Engineer: The nanobody covers a mostly helical surface of a DUF1320 domain-containing protein from a Nitrososphaeria archaeon, where aromatic and charged side chains lie together.

Target: MYVRYASKSMVIERLVPNPSERLEFENIYGADIESKLQAADAFIDAMLQGYVDVPLNDPPRILMEAAADCAAALFLFDRKDVESARELMARCEKLVEVFRSRFRYFGLAGATE

Starting binder: QVQLQESGGGLVQAGGSLRLSCAASGSTSKIRDMGWYRQAPGKQRELVAVIMVDGTKYADSVKGRFTISRDNAKNTVYLQMDSLRPEDTAVYYCNARAFGGSTQSYWGQGTQVTVSS

The predicted pose of the binder on its target:
């Protein structure tokens, strides 16, 4: 199993409030959720480029939470729950921004000291 | 609130065919995924087929024999069941999933399918 930032269970917890329904949900939608997690990982790596070396091998919790939010958002966009999807996408982007704010952007050529 | 009404069940000989229908009514605008489950006596309810925004999924035991389809204008899902076997005998349940705020699942009352040898 190749899990980089978030797990399928983290995404499902956001989508399915009733724990007793989560196993069946994963059984049906797990492949789609895995695809959305891969897209979320790529999106987060793109937002981090120039601030840290990507991909991160041991991501902090804040990025794990962001990836789960982004993947859940992508899942809901496909199903036209745009209001919920936008809320989750905004949370994802804010968490990544908070994380990367600790680092100086190193992608600019010729930065002065 | 969503109501699901199944139809098309019955008694059929092995090798025969049936076509199940399930019509959704009520607040159907947020339904995205619909499907069929079945429950044989003494067994747990199992997925048969689901038609989703991003494709279809079938149980291995019915691939190549059953076909799910959907008429979005009528909010109706169909299950074409061909090459029926006695092992397909079960109560077949329609399911719909709605997405809006939280995921909600709706179930029909079921229709009996009996396949005789």
């Amino acid at each position: 199993m190749y899990v980089r930032y978030a797990s399928k269970s983290m995404v499902i917890e956001r989508l399915v409030p009733n724990p007793s329904e989560r196993l069946e949900f994963e059984n049906i939608y797990g492949a789609d959720i895995e695809s959305k997690l891969q897209a979320a990982d790529a999106f987060i790596d793109a937002m981090l480029q120039g601030y840290v070396d990507v991909p991160l091998n041991d991501p902090p919790r804040i990025l794990m939470e962001a990836a789960a939010d982004c993947a859940a958002a992508l899942f809901l966009f496909d199903r036209k729950d745009v209001e919920s999807a936008r809320e989750l996408m905004a949370r994802c982007e804010k968490l990544v921004e908070v994380f990367r704010s600790r680092f100086r952007y190193f992608g600019l050529a010729g930065a002065t000291e | 609130q969503v109501q699901l009404q199944e139809s098309g069940g019955g008694l059929v000989q092995a090798g025969g065919s049936l076509r199940l229908s399930c019509a959704a009514s009520g607040s159907t605008s947020k339904i995205r995924d619909m499907g069929w489950y079945r429950q044989a006596p003494g067994k747990q309810r199992e997925l048969v087929a689901v038609i989703m925004v991003d494709g279809t999924k079938y149980a291995d035991s019915v691939k190549g024999r059953f076909t799910i389809s959907r008429d979005n204008a009528k909010n109706t899902v169909y299950l074409q069941m061909d090459s029926l076997r006695p092992e397909d005998t079960a109560v077949y349940y329609c399911n719909a999933r709605a997405f809006g705020g939280s995921t909600q699942s709706y179930w029909g009352q079921g229709t009996q399918v009996t396949v005789s040898s």

Analyst: Every structure here is computed, and every effect on binding is a judgment from the modelled interface, not a measurement. Numbering runs sequentially along each chain.

Engineer: Binder Val50, in CDR2, just grazes target Ile28. Does p.Val50Pro help or harm binding?

Analyst: It harms predicted binding severely, leaving no reliable pose. Proline lacks a backbone amide hydrogen and may disrupt the strand.

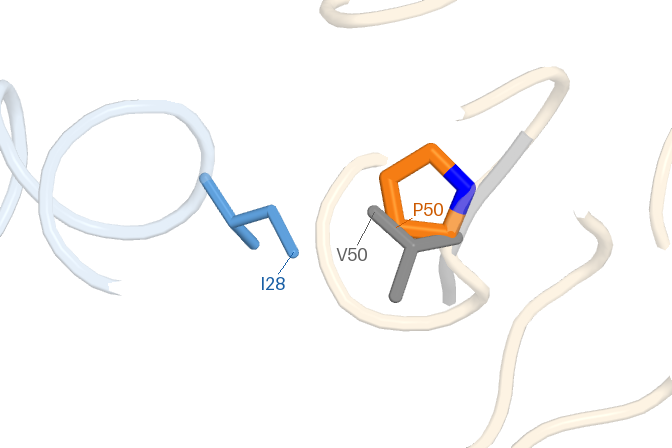
Binder p.Val50Pro overlaid on the earlier pose near target Ile28, with the old side chain gray, the new orange and target residues blue. Only one of the repeated predictions is pictured each time, with dashes for its possible hydrogen bonds; some don't hold up in repeat predictions, and the text doesn't count them.

Engineer: Binder Lys57, in CDR2, hydrogen-bonds to the backbone of target Asn27. Briefly, how does p.Lys57Gln change binding?

Analyst: It erodes predicted binding, and the pose is uncertain. Shorter, neutral glutamine may make that bond less readily.

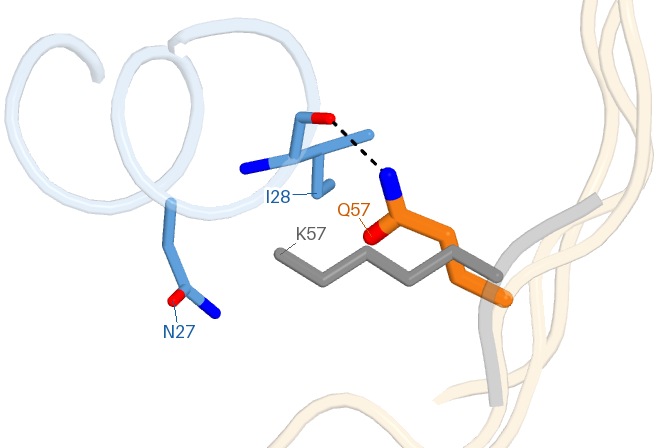
Binder p.Lys57Gln with target Asn27 and Ile28.

Engineer: At that same backbone contact, is p.Lys57Ser worth synthesizing for tighter binding?

Analyst: No, it is expected to bind far worse, with no dependable placement. Serine is shorter still, suggesting that reach matters.

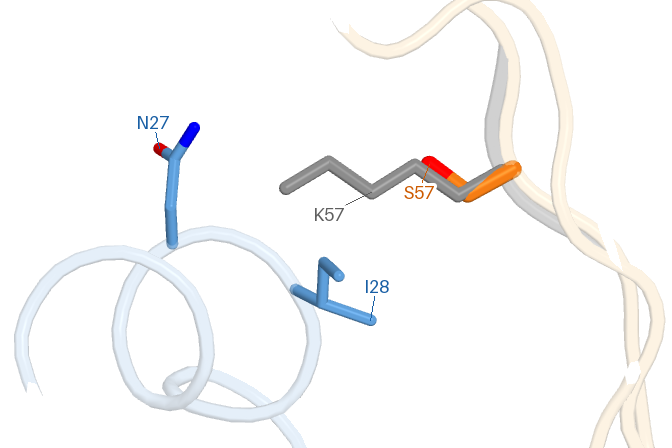
Binder p.Lys57Ser overlaid on the earlier pose, with target Asn27 and Ile28.

Engineer: Binder Arg32, in CDR1, lies against target Arg79 and Lys80, hydrogen-bonding to the former's backbone. Binder Thr103, in CDR3, bonds to target Leu15's backbone. Do p.Arg32Tyr and p.Thr103Trp together push affinity up or down?

Analyst: Neither direction, by prediction, so neither is kept. The tyrosine touches target Arg79, and the tryptophan meets target Val16, Glu21 and Phe25. New packing may offset the lost hydrogen bonds.

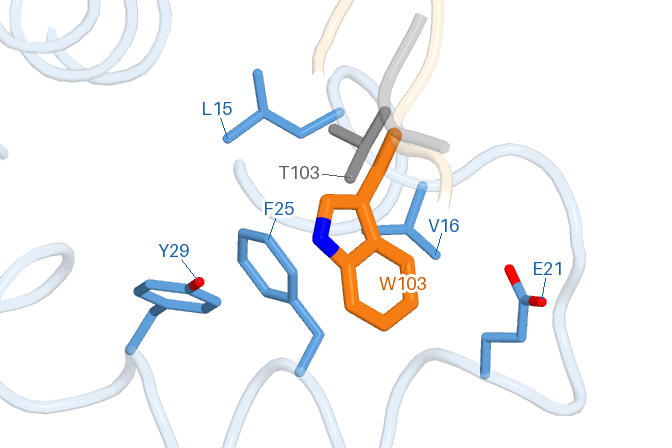
Binder p.Thr103Trp with target Leu15, Val16, Glu21 and Phe25.

Engineer: Binder Phe99, in CDR3, nestles among target Phe25, Phe75 and Arg79. True or false: p.Phe99Leu weakens binding.

Analyst: True, predicted binding becomes much weaker, with no trustworthy pose. Leucine is hydrophobic too, but probably cannot replace a flat ring among aromatic neighbours.

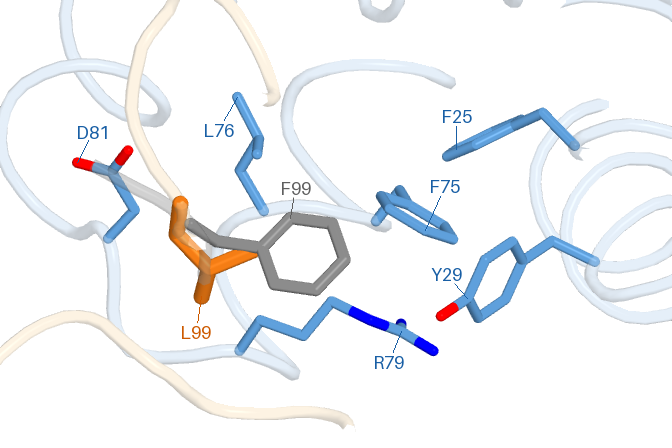
Binder p.Phe99Leu with target Phe25, Phe75 and Arg79.

Engineer: Does replacing that same ring through p.Phe99Met help or harm?

Analyst: It harms modelled binding, and placement is again unreliable. Flexible methionine may adapt better than leucine while still lacking the ring's shape.

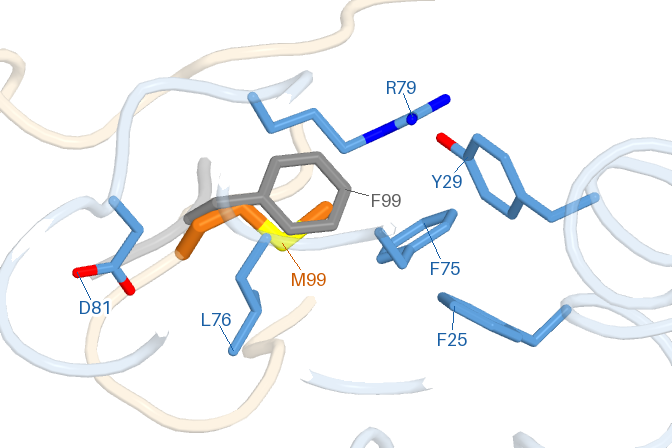
Binder p.Phe99Met with target Phe25, Phe75 and Arg79.

Engineer: Binder Arg97, in CDR3, forms a salt bridge with target Glu24 and rests against target Tyr29. How does p.Arg97Thr change binding?

Analyst: It erodes computed binding. Threonine gives up the bridge and only brushes target Tyr29, probably because it is too short.

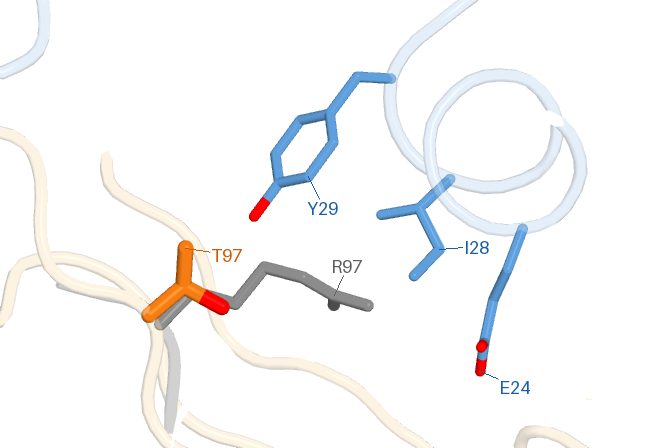
Binder p.Arg97Thr with target Glu24, Ile28 and Tyr29.

Engineer: Is p.Arg97Trp, which replaces the same salt-bridging arginine, worth making?

Analyst: Yes, likely: predicted binding improves, and this candidate becomes the baseline. Tryptophan spreads across target Phe25, Ile28 and Tyr29, apparently outweighing the lost bridge. Binder Phe99 also gains contact with target Tyr29, and binder Ser105 hydrogen-bonds to target Glu21.

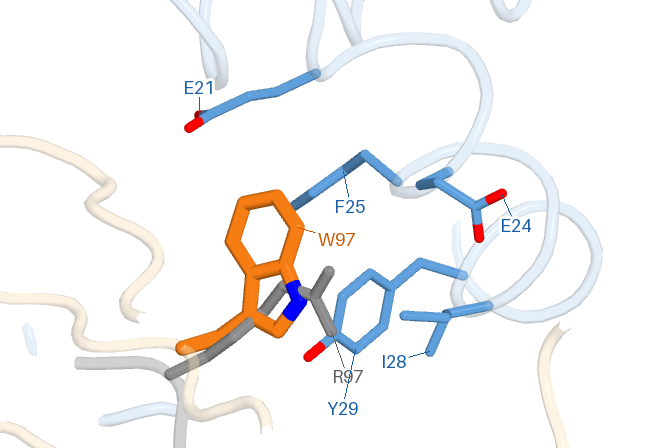
Binder p.Arg97Trp with target Glu24, Phe25, Ile28 and Tyr29.

Engineer: Binder Asp33, in CDR1, touches and hydrogen-bonds to target Tyr29 and pairs with target Arg79's charge. Binder Thr103 now touches target Phe25 besides bonding to Leu15. Do p.Asp33Gln and p.Thr103Tyr move affinity up or down?

Analyst: Neither, the prediction suggests, so the baseline stands. Glutamine keeps the target Tyr29 contacts and adds Ile28, but loses the salt bridge. The new tyrosine meets target Leu15, Phe25, Phe75 and Leu76, with a bond between its backbone and Leu15's. Binder Arg32 trades target Arg79 and Lys80 for a bridge to Asp81. Gains and losses plausibly cancel.

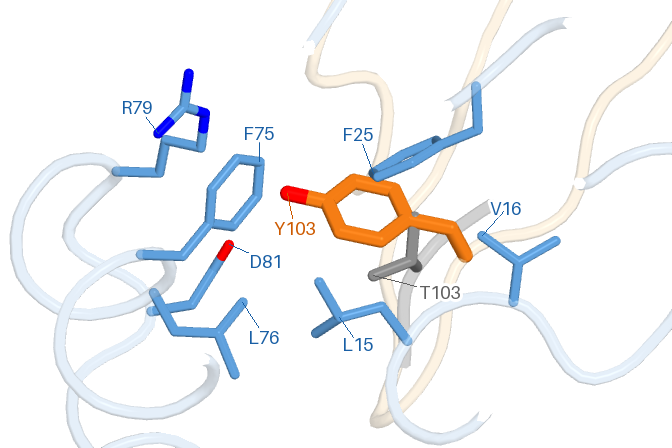
Binder p.Thr103Tyr with target Leu15, Phe25, Phe75 and Leu76.

Engineer: Binder Met52, in CDR2, leans on target Tyr29. True or false: p.Met52Lys weakens binding.

Analyst: False, predicted binding strengthens, and the mutation joins the baseline. Lysine preserves that packing, hydrogen-bonds to target Ile28's backbone and forms a salt bridge with target Asp32. Its hydrocarbon stem seems to stand in for methionine while its charged tip adds partners.

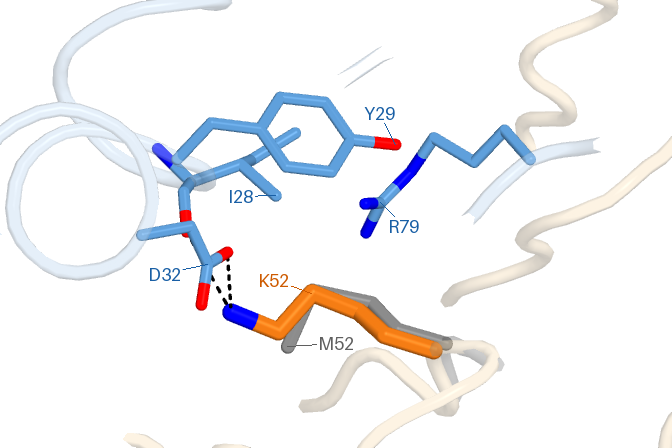
Binder p.Met52Lys with target Ile28, Tyr29 and Asp32.

Engineer: Binder Phe99 now contacts target Phe25, Tyr29, Phe75 and Arg79, while its CDR3 neighbour Ser102 skims target Asp81. Do p.Phe99Pro and p.Ser102Ala together help or harm?

Analyst: They harm predicted binding greatly. Proline retains only target Phe75 and Arg79, and alanine meets target Pro17. Losing the ring is the likelier cause, though this candidate cannot separate the mutations.

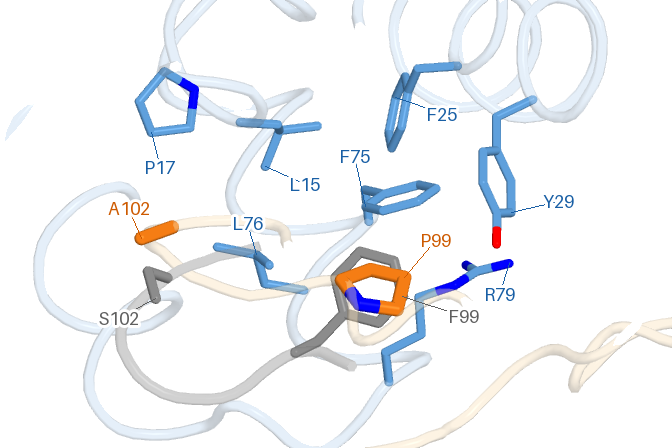
Binder p.Phe99Pro and p.Ser102Ala with target Pro17, Phe25, Tyr29, Phe75 and Arg79.

Engineer: With binder Phe99 back in that aromatic cluster, what does p.Phe99Asp do?

Analyst: It sharply erodes modelled binding, and no credible pose emerges. Burying a carboxylate among rings is probably costly, even near target Arg79.

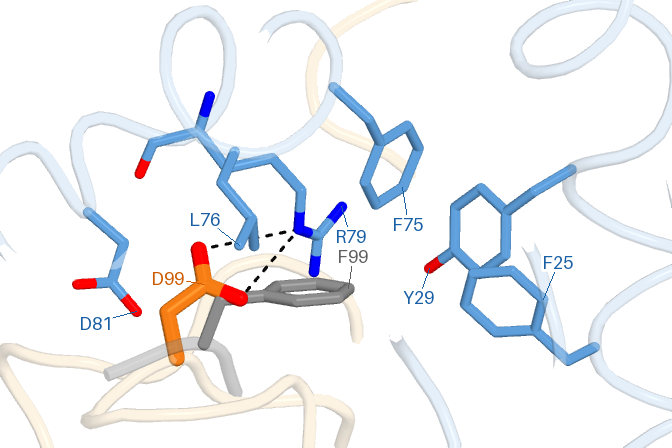
Binder p.Phe99Asp with target Phe25, Tyr29, Phe75 and Arg79.

Engineer: Binder Val50 now sits against target Ile28. Is p.Val50Tyr worth synthesizing?

Analyst: Yes, it is expected to bind better, and it carries forward. Tyrosine still contacts target Ile28, which binder Lys52 now also presses against, while binder Thr103 leaves target Phe25. The larger side chain may cover the isoleucine more fully.

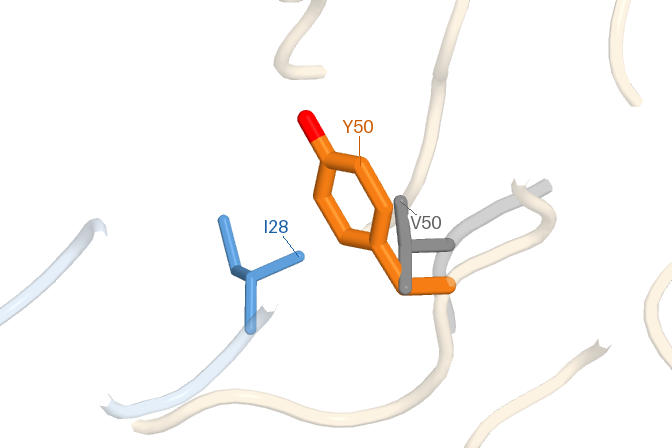
Binder p.Val50Tyr with target Ile28.

Engineer: Binder Arg32 still holds target Arg79 and Lys80, and binder Trp97 covers target Glu21, Phe25, Ile28 and Tyr29. Which way do p.Arg32Ala and p.Trp97Tyr push affinity?

Analyst: Up, by prediction, and both enter the baseline. Alanine touches target Arg79, and tyrosine keeps target Phe25, Ile28 and Tyr29. Binder Phe99 gains target Leu76 and binder Thr103 regains target Phe25, though binder Lys52 loses its Ile28 packing. CDR3 may settle more snugly, but neither mutation can take the credit alone.

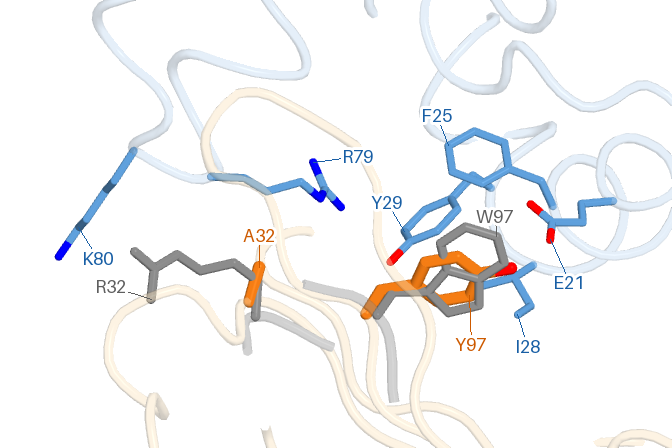
Binder p.Trp97Tyr and p.Arg32Ala with target Phe25, Ile28, Tyr29, Arg79 and Lys80.

Engineer: Binder Gly100, in CDR3, hardly reaches target Asp81. True or false: p.Gly100Asn weakens binding.

Analyst: False; predicted binding barely shifts, so glycine stays. Asparagine's contact is equally marginal, which may explain it. Hydrogen bonds appear from binder Lys30 to target Lys80's backbone and from binder Lys57 to target Asn27, without evident benefit.

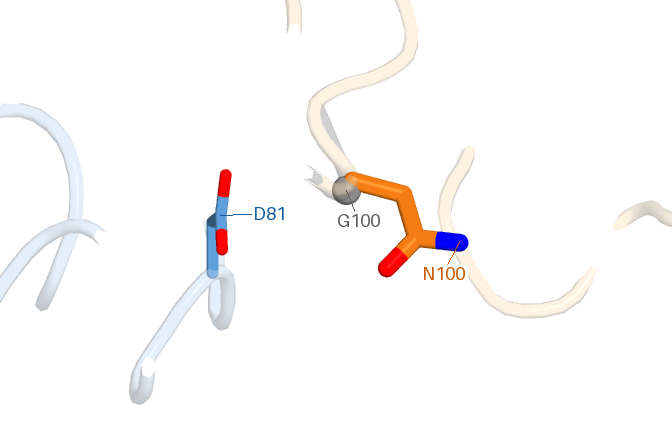
Binder p.Gly100Asn with target Asp81.

Engineer: Binder Phe99 is now surrounded by target Phe25, Tyr29, Phe75, Leu76 and Arg79. Does p.Phe99Gly help or harm?

Analyst: It harms computed binding badly. Glycine merely grazes target Asp81, presumably leaving the pocket empty, and new contacts from binder Lys57 and Gly101 do not compensate.

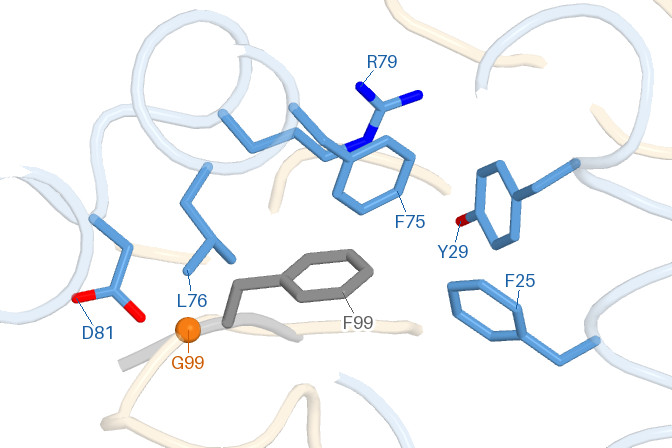
Binder p.Phe99Gly with target Phe25, Tyr29, Phe75, Leu76, Arg79 and Asp81.

Engineer: Binder Tyr97 lies across target Phe25, Ile28 and Tyr29. How does p.Tyr97Val change binding?

Analyst: It erodes predicted binding heavily. Valine scarcely reaches target Tyr29, and binder Tyr37, Lys52 and Thr103 each lose some packing. Like threonine, it appears too small to span this patch.

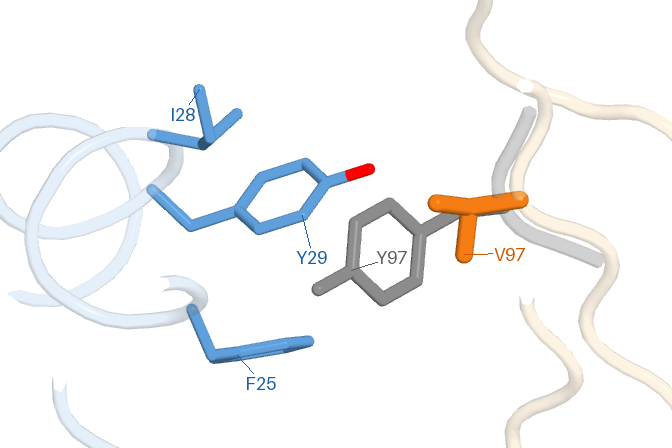
Binder p.Tyr97Val with target Phe25, Ile28 and Tyr29.

Engineer: Which design comes out best overall?

Analyst: The one carrying p.Arg32Ala, p.Val50Tyr, p.Met52Lys and p.Arg97Tyr. It is predicted to bind far better than the starting nanobody, with a confidently modelled interface.

Final binder: QVQLQESGGGLVQAGGSLRLSCAASGSTSKIADMGWYRQAPGKQRELVAYIKVDGTKYADSVKGRFTISRDNAKNTVYLQMDSLRPEDTAVYYCNAYAFGGSTQSYWGQGTQVTVSS

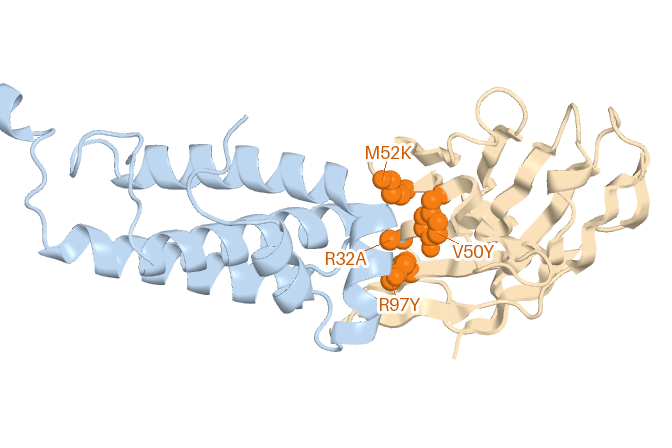
The final complex, with the target pale blue, the binder pale orange and side chains differing from the start as orange spheres.

Engineer: What does this target want from a binder?

Analyst: The predictions favor aromatic rings on its hydrophobic patch: phenylalanine at binder position 99 among target Phe25, Tyr29, Phe75, Leu76 and Arg79, tyrosine or tryptophan at 97 across target Phe25, Ile28 and Tyr29, and tyrosine at 50 over target Ile28.

Around those rings they favor long, positive side chains, with binder Lys52 reaching target Asp32 and binder Lys57 reaching target Asn27's backbone. Binder Asp33 and framework Tyr37 keep polar links to target Arg79 and Glu24 respectively, though neither is tested alone. Extra bulk at binder 100, or at 103 within paired mutations, brings no predicted gain. The predictions argue against proline at 50, shorter neutral residues at 57, small branched ones at 97 and giving up the ring at 99.